Scientist: The target is a tetratricopeptide repeat protein from an Acidobacteriota bacterium: MSSRIETLRSFLEASPDDCFVRYGLAQEHVKAGADEAAIEEFQRILAIDPTYQAAYYHAGRAHQRLGQNSAAGDVFERGIEMSVTNGDPHARSELEAALAELPSSN

The starting nanobody, numbered sequentially, is: QVQLVESGGGLVQAGGSLRLSCAASGSTGNISVMGWYRQAPGKERELVAAIFVTRGSIYYADSVKGRFTISRDNAKNTVYLQMNSLKPEDTAVYYCAALSRRYNDIYWGQGTQVTVSS

This is the structural model for those sequences.
């Protein structure tokens, strides 16, 4: 009866702006291969808390899996900027590597 | 890994009180939510109360507001549910649940029976 998604949804109904719970739901969508749904949740996280560092990486990867390389690049670049603000050199390195993997335009 | 151990359930008369405890052990530093669900016979499991550790907020279901109080002892990683003014409708198995933010893991206790007699 109690699936992981059902549990996360009930916590999220109880606290709609809890970005950690919403991040969990987004990651369940990633595991299920529902990258469009995952992106919607990551976007909501970043609208609520733009400093939520992990959301940039995973949103960008979801865009990449959908073949949305321009959107992936944009969110990776925003994440790199935020990693400087957050003082998070590990996140910066991770995002820079992900950005470098994207095909060049033209 | 997180383990949850519940205690405090039992038989009580209507109008009485019980206090449930849920002790978390193991890798507890990443717990983002701790809460209580209940499941009455023939009904779906429902969230009763929760502490959202990151935001510092508390949730109560409408059916228990003003009667139940959730609290947390951070030093012990233990969550309590004080249940006052109990009604027969509160009869259920009560489950502790925890969400770990780092691994996105959900942990459940085994449940503790609460029976409220008229």

All structures and binding outcomes here are computed rather than measured.

In the first trial, do F52A and R55Y, in the binder's CDR2, strengthen binding?

Colleague: No, predicted binding gets weaker. Neither design has a reliable pose, so contacts cannot explain why. The starting design remains the reference, the best so far, on which each trial builds.

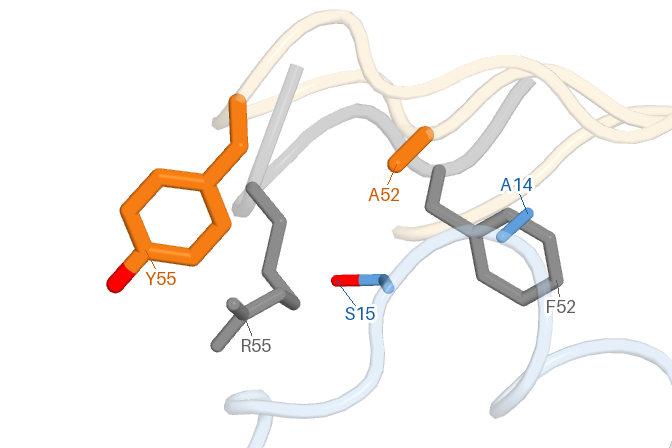
F52A and R55Y near target Ala14 and Ser15, with the old binder laid onto the new pose, old side chains gray, new ones orange and target residues blue. Dashes in these pictures mark polar contacts in a single prediction; the text counts only contacts that most of the models share.

Scientist: Does the variant with Y59R in CDR2 and N104K in CDR3 retain less affinity than the reference?

Colleague: Yes, it is predicted to retain less. Both substitutions add positive charge, but the binder's placement is still too uncertain to show a cause. Neither is kept.

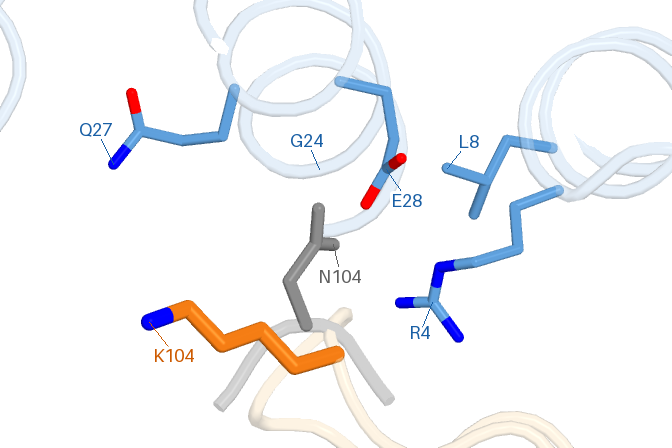
N104K near target Arg4, Leu8, Gly24, Gln27 and Glu28.

Scientist: How would you categorise N104Y alone: affinity-enhancing, reducing or neutral?

Colleague: Affinity-enhancing in the prediction, and it becomes the reference. A credible pose emerges, with binder Tyr104 lying against target Phe20, Tyr23 and Gly24. Its backbone hydrogen-bonds to target Arg4, and its hydroxyl to the Phe20 backbone. A large ring with a polar tip probably anchors the loop on this helical surface.

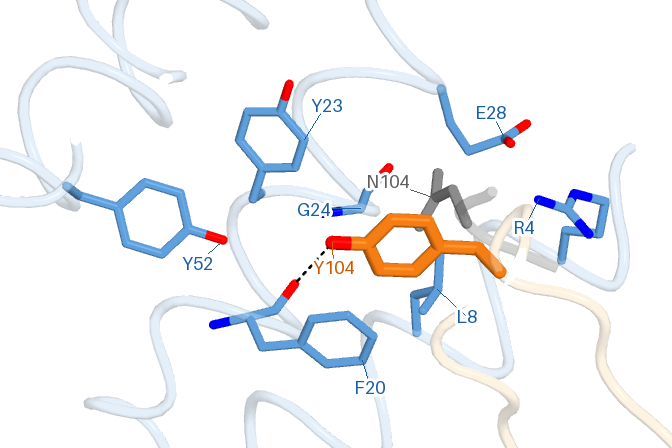
N104Y near target Arg4, Phe20, Tyr23 and Gly24.

Scientist: Does binding survive S32A and V33I in CDR1 intact?

Colleague: Yes, and it is predicted to improve, so both are kept. Binder residue 32 still touches target Phe20, and residue 33 target Phe11. More hydrophobic side chains may suit those rings, though either substitution could be responsible.

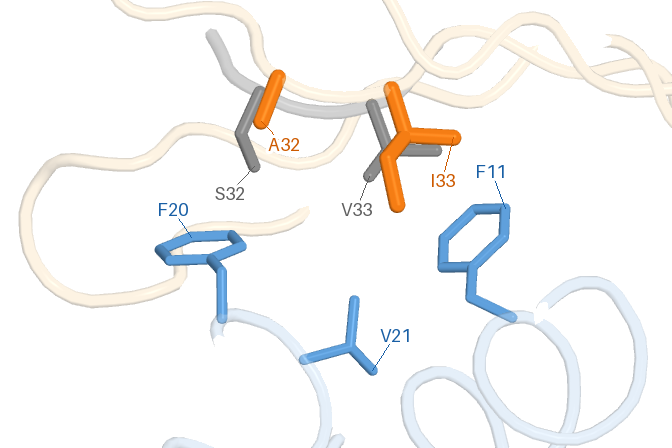
V33I and S32A near target Phe11, Phe20 and Val21.

Scientist: Does binding rise after L99M and Y104I in CDR3?

Colleague: No, predicted binding falls sharply, and the reference stands. Binder Met99 keeps leucine's contacts with target Leu8, Phe11 and Phe20 and adds Val21. But Ile104 loses tyrosine's hydrogen bonds to the target backbone at Phe20 and Gly24, along with its packing against Phe20 and Tyr23. Binder Tyr103 also loses its backbone bond to target Arg4. These losses seem to outweigh the new packing.

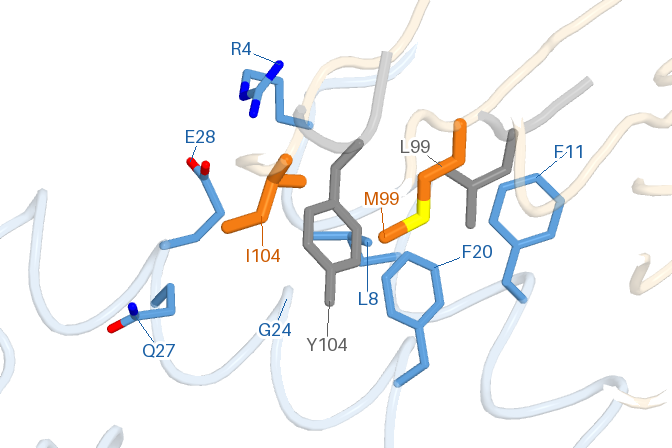
Y104I and L99M near target Arg4, Leu8, Phe11, Phe20 and Gly24.

Scientist: What do L99G and D105G do to affinity?

Colleague: They greatly reduce predicted affinity and are dropped. No dependable pose remains. Binder Asp105 only grazes target Arg4 in the reference, so likelier causes are the loss of leucine's hydrophobic bulk or a CDR3 loosened by two glycines.

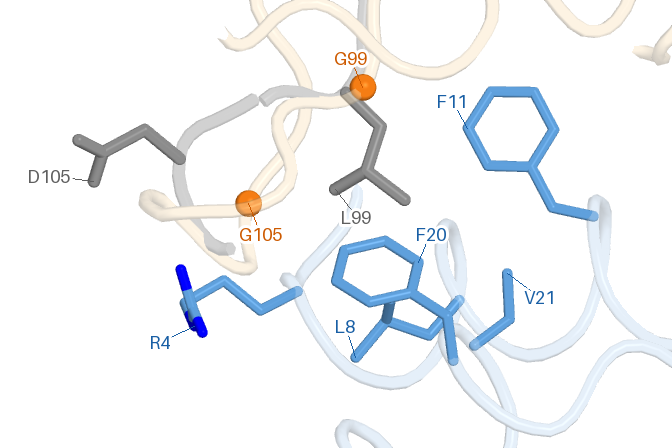
L99G and D105G laid onto the earlier design's pose, near target Arg4, Leu8, Phe11 and Phe20.

Scientist: Do R55Y and D105Y strengthen binding?

Colleague: No, modelled binding gets weaker, so the reference stays. Binder Arg55 hydrogen-bonds to target Ser15 and forms a salt bridge with Asp18, whereas the uncharged Tyr55 makes no lasting contact. Binder Tyr105, like the aspartate, only brushes target Arg4. The lost polar contacts are the likelier cause.

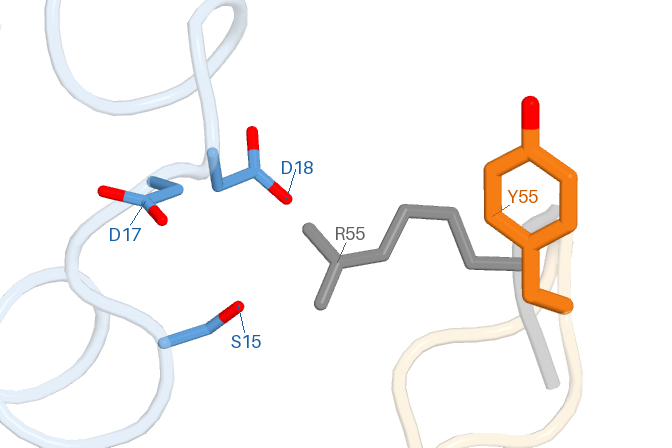
R55Y near target Ser15, Asp17 and Asp18.

Scientist: Does the CDR3 variant with S100L and R101Y retain less affinity than the reference?

Colleague: No, it is predicted to hold more, and it becomes the reference. As before, binder residue 100 skims target Phe20 and residue 101 rests on it. Elsewhere, binder Thr54 gains a hydrogen bond to target Asp18 and contact with Phe20, while binder Arg55 bonds to the backbone of target Asp17. The pair may help CDR2 settle against the target.

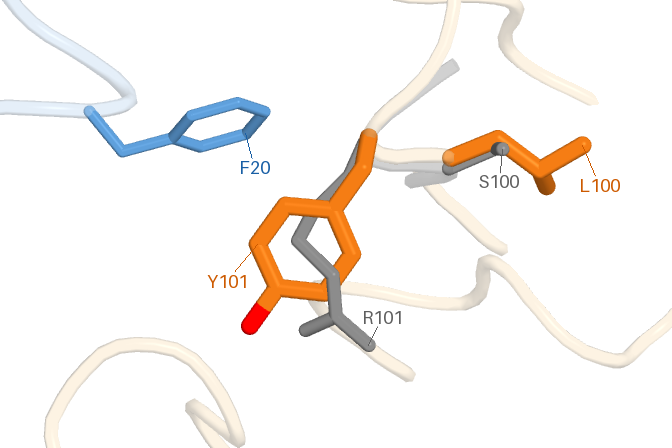
R101Y and S100L near target Phe20.

Scientist: How would you categorise Y101N with Y104F?

Colleague: Affinity-reducing, by prediction, so neither is kept. Binder Asn101 still meets target Phe20. Binder Phe104 preserves the ring packing but has no hydroxyl to bond with the target backbone, and binder Thr54 loses its contacts. The hydroxyl probably matters, although this trial does not isolate it.

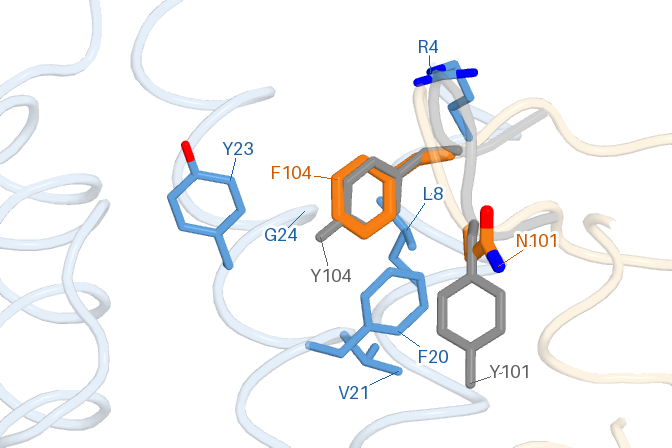
Y104F and Y101N near target Arg4, Phe20, Tyr23 and Gly24.

Scientist: Does binding survive V53F and R55K in CDR2 intact?

Colleague: Yes, predicted binding is about the same, and the reference is unchanged. Binder residue 53 has no persistent target contact either way. Lys55 still touches target Asp18 but loses arginine's hydrogen bonds to Ser15 and Asp17. Perhaps a positive charge near this acidic loop is enough.

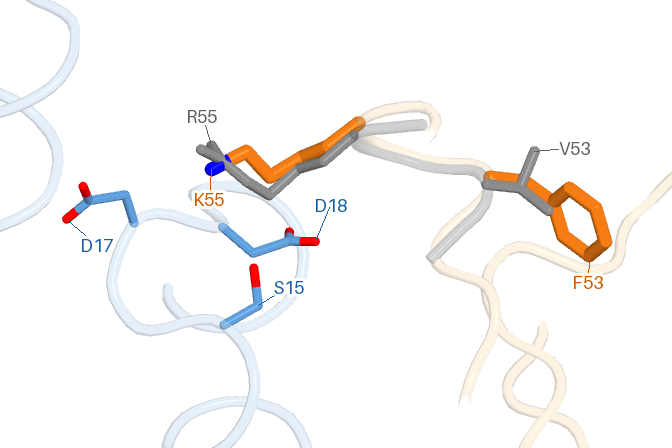
R55K and V53F with target Ser15, Asp17 and Asp18.

Scientist: Does binding rise after F52A and Y101A?

Colleague: No, computed binding falls steeply, and both are discarded. Binder Phe52 covers target Phe11, Ala14 and Ser15, contacts that the small alanine gives up. Binder Ala101 still touches target Phe20, but binder Thr54 and Arg55 each lose a hydrogen bond. A new salt bridge from binder Asp105 to target Arg4 apparently cannot compensate.

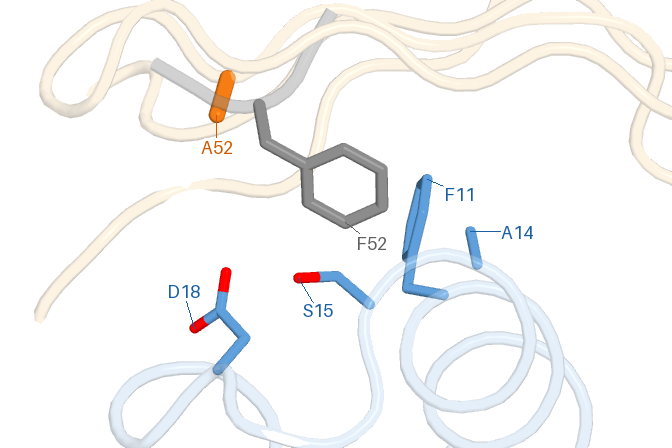
F52A near target Phe11, Ala14, Ser15 and Asp18.

Scientist: What do R55I and Y59L do to affinity?

Colleague: They reduce predicted affinity severely, so the reference stays. There, binder Arg55 engages target Ser15, Asp17 and Asp18, and binder Tyr59 leans on target Ala14. The variant cannot be placed with confidence, but isoleucine is plausibly a poor partner for that polar loop.

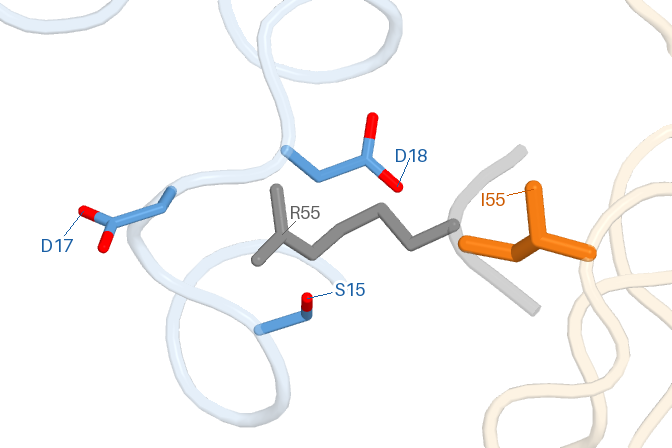
R55I laid onto the earlier design's pose, near target Ser15, Asp17 and Asp18.

Scientist: Do T54I and Y101K strengthen binding?

Colleague: No, predicted binding stays about the same, and neither is adopted. Both binder positions still contact target Phe20. Hydrogen bonds to target Asp18 and Ser15 disappear, while binder Asp105 gains a salt bridge with target Arg4, so the changes may offset each other.

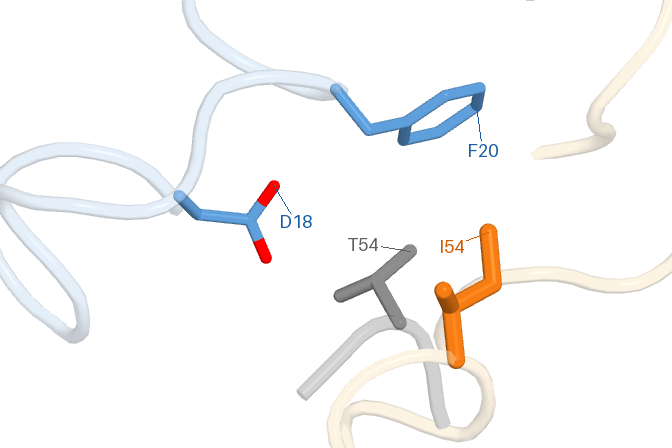
T54I near target Asp18 and Phe20.

Scientist: Does the variant with L99W and Y104I retain less affinity than the reference?

Colleague: Yes, far less in the prediction, with no trustworthy pose, and it is set aside. Tryptophan may be too bulky for leucine's place among target Leu8, Phe11 and Phe20, but losing binder Tyr104 could also explain the drop.

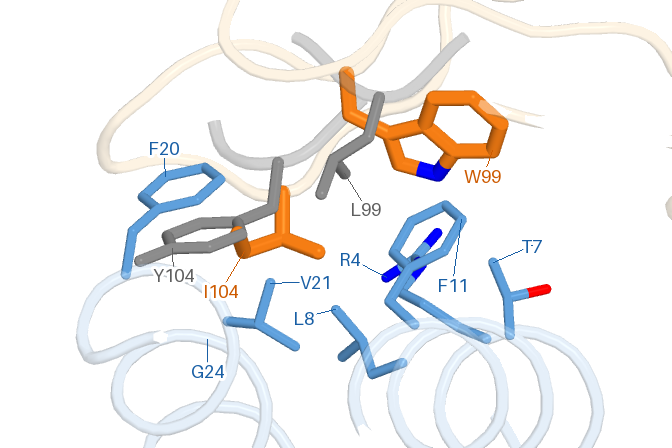
Y104I and L99W near target Arg4, Leu8, Phe11, Phe20 and Gly24.

Scientist: How would you categorise Y104N with D105Y?

Colleague: Strongly affinity-reducing, as modelled, so the reference holds. Restoring the binder's original Asn104 removes the ring that sits against target Phe20, Tyr23 and Gly24, and the pose becomes uncertain again. A tyrosine one position along appears to be no replacement.

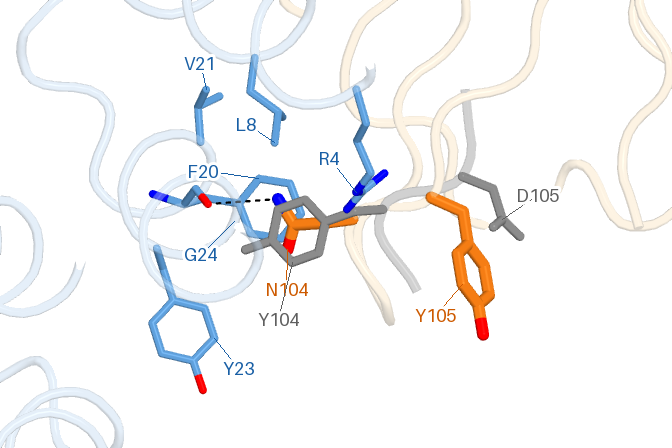
Y104N and D105Y near target Arg4, Phe20, Tyr23 and Gly24.

Scientist: Does binding survive M34V in CDR1 and V53F in CDR2 intact?

Colleague: Yes, and predicted binding improves, making this the reference. Neither position touches the target consistently, before or after, and binder Arg55 loses its hydrogen bond to target Ser15. The contacts do not explain the gain.

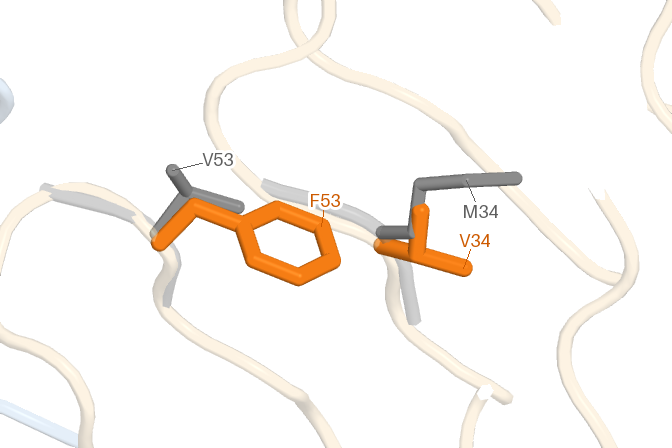
M34V and V53F, with no target residue close enough to be drawn.

Scientist: Which design is best overall?

Colleague: This reference, which carries S32A, V33I, M34V, V53F, S100L, R101Y and N104Y. It is predicted to bind far better than the start, with moderate confidence in its interface. Its sequence is: QVQLVESGGGLVQAGGSLRLSCAASGSTGNIAIVGWYRQAPGKERELVAAIFFTRGSIYYADSVKGRFTISRDNAKNTVYLQMNSLKPEDTAVYYCAALLYRYYDIYWGQGTQVTVSS

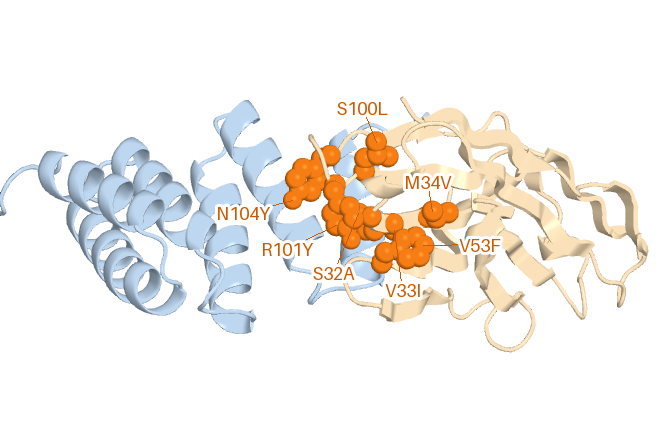
The final complex, with the target pale blue, the binder pale orange and side chains that differ from the start as orange spheres.

Scientist: What does this target want from a binder?

Colleague: The predictions favor hydrophobic cover for target Leu8, Phe11 and Phe20, edged with hydrogen bonds. The clearest preference is tyrosine at binder position 104, offering both a ring for packing and a hydroxyl for the target backbone.

The other evidence comes from paired substitutions and is less certain. On the binder, it favors a medium-sized hydrophobic leucine at 99, an aromatic ring at 52, and nonpolar Ala32 and Ile33. Framework Tyr37 and Leu47, never varied, also cover target Phe11. Binder position 55 seems to want a positive charge facing target Asp17 and Asp18, while 54 and 101 appear to allow some variety beside target Phe20.

The predictions argue against replacing binder Tyr104, shrinking Phe52, putting glycine or tryptophan at 99, or removing the charge at 55.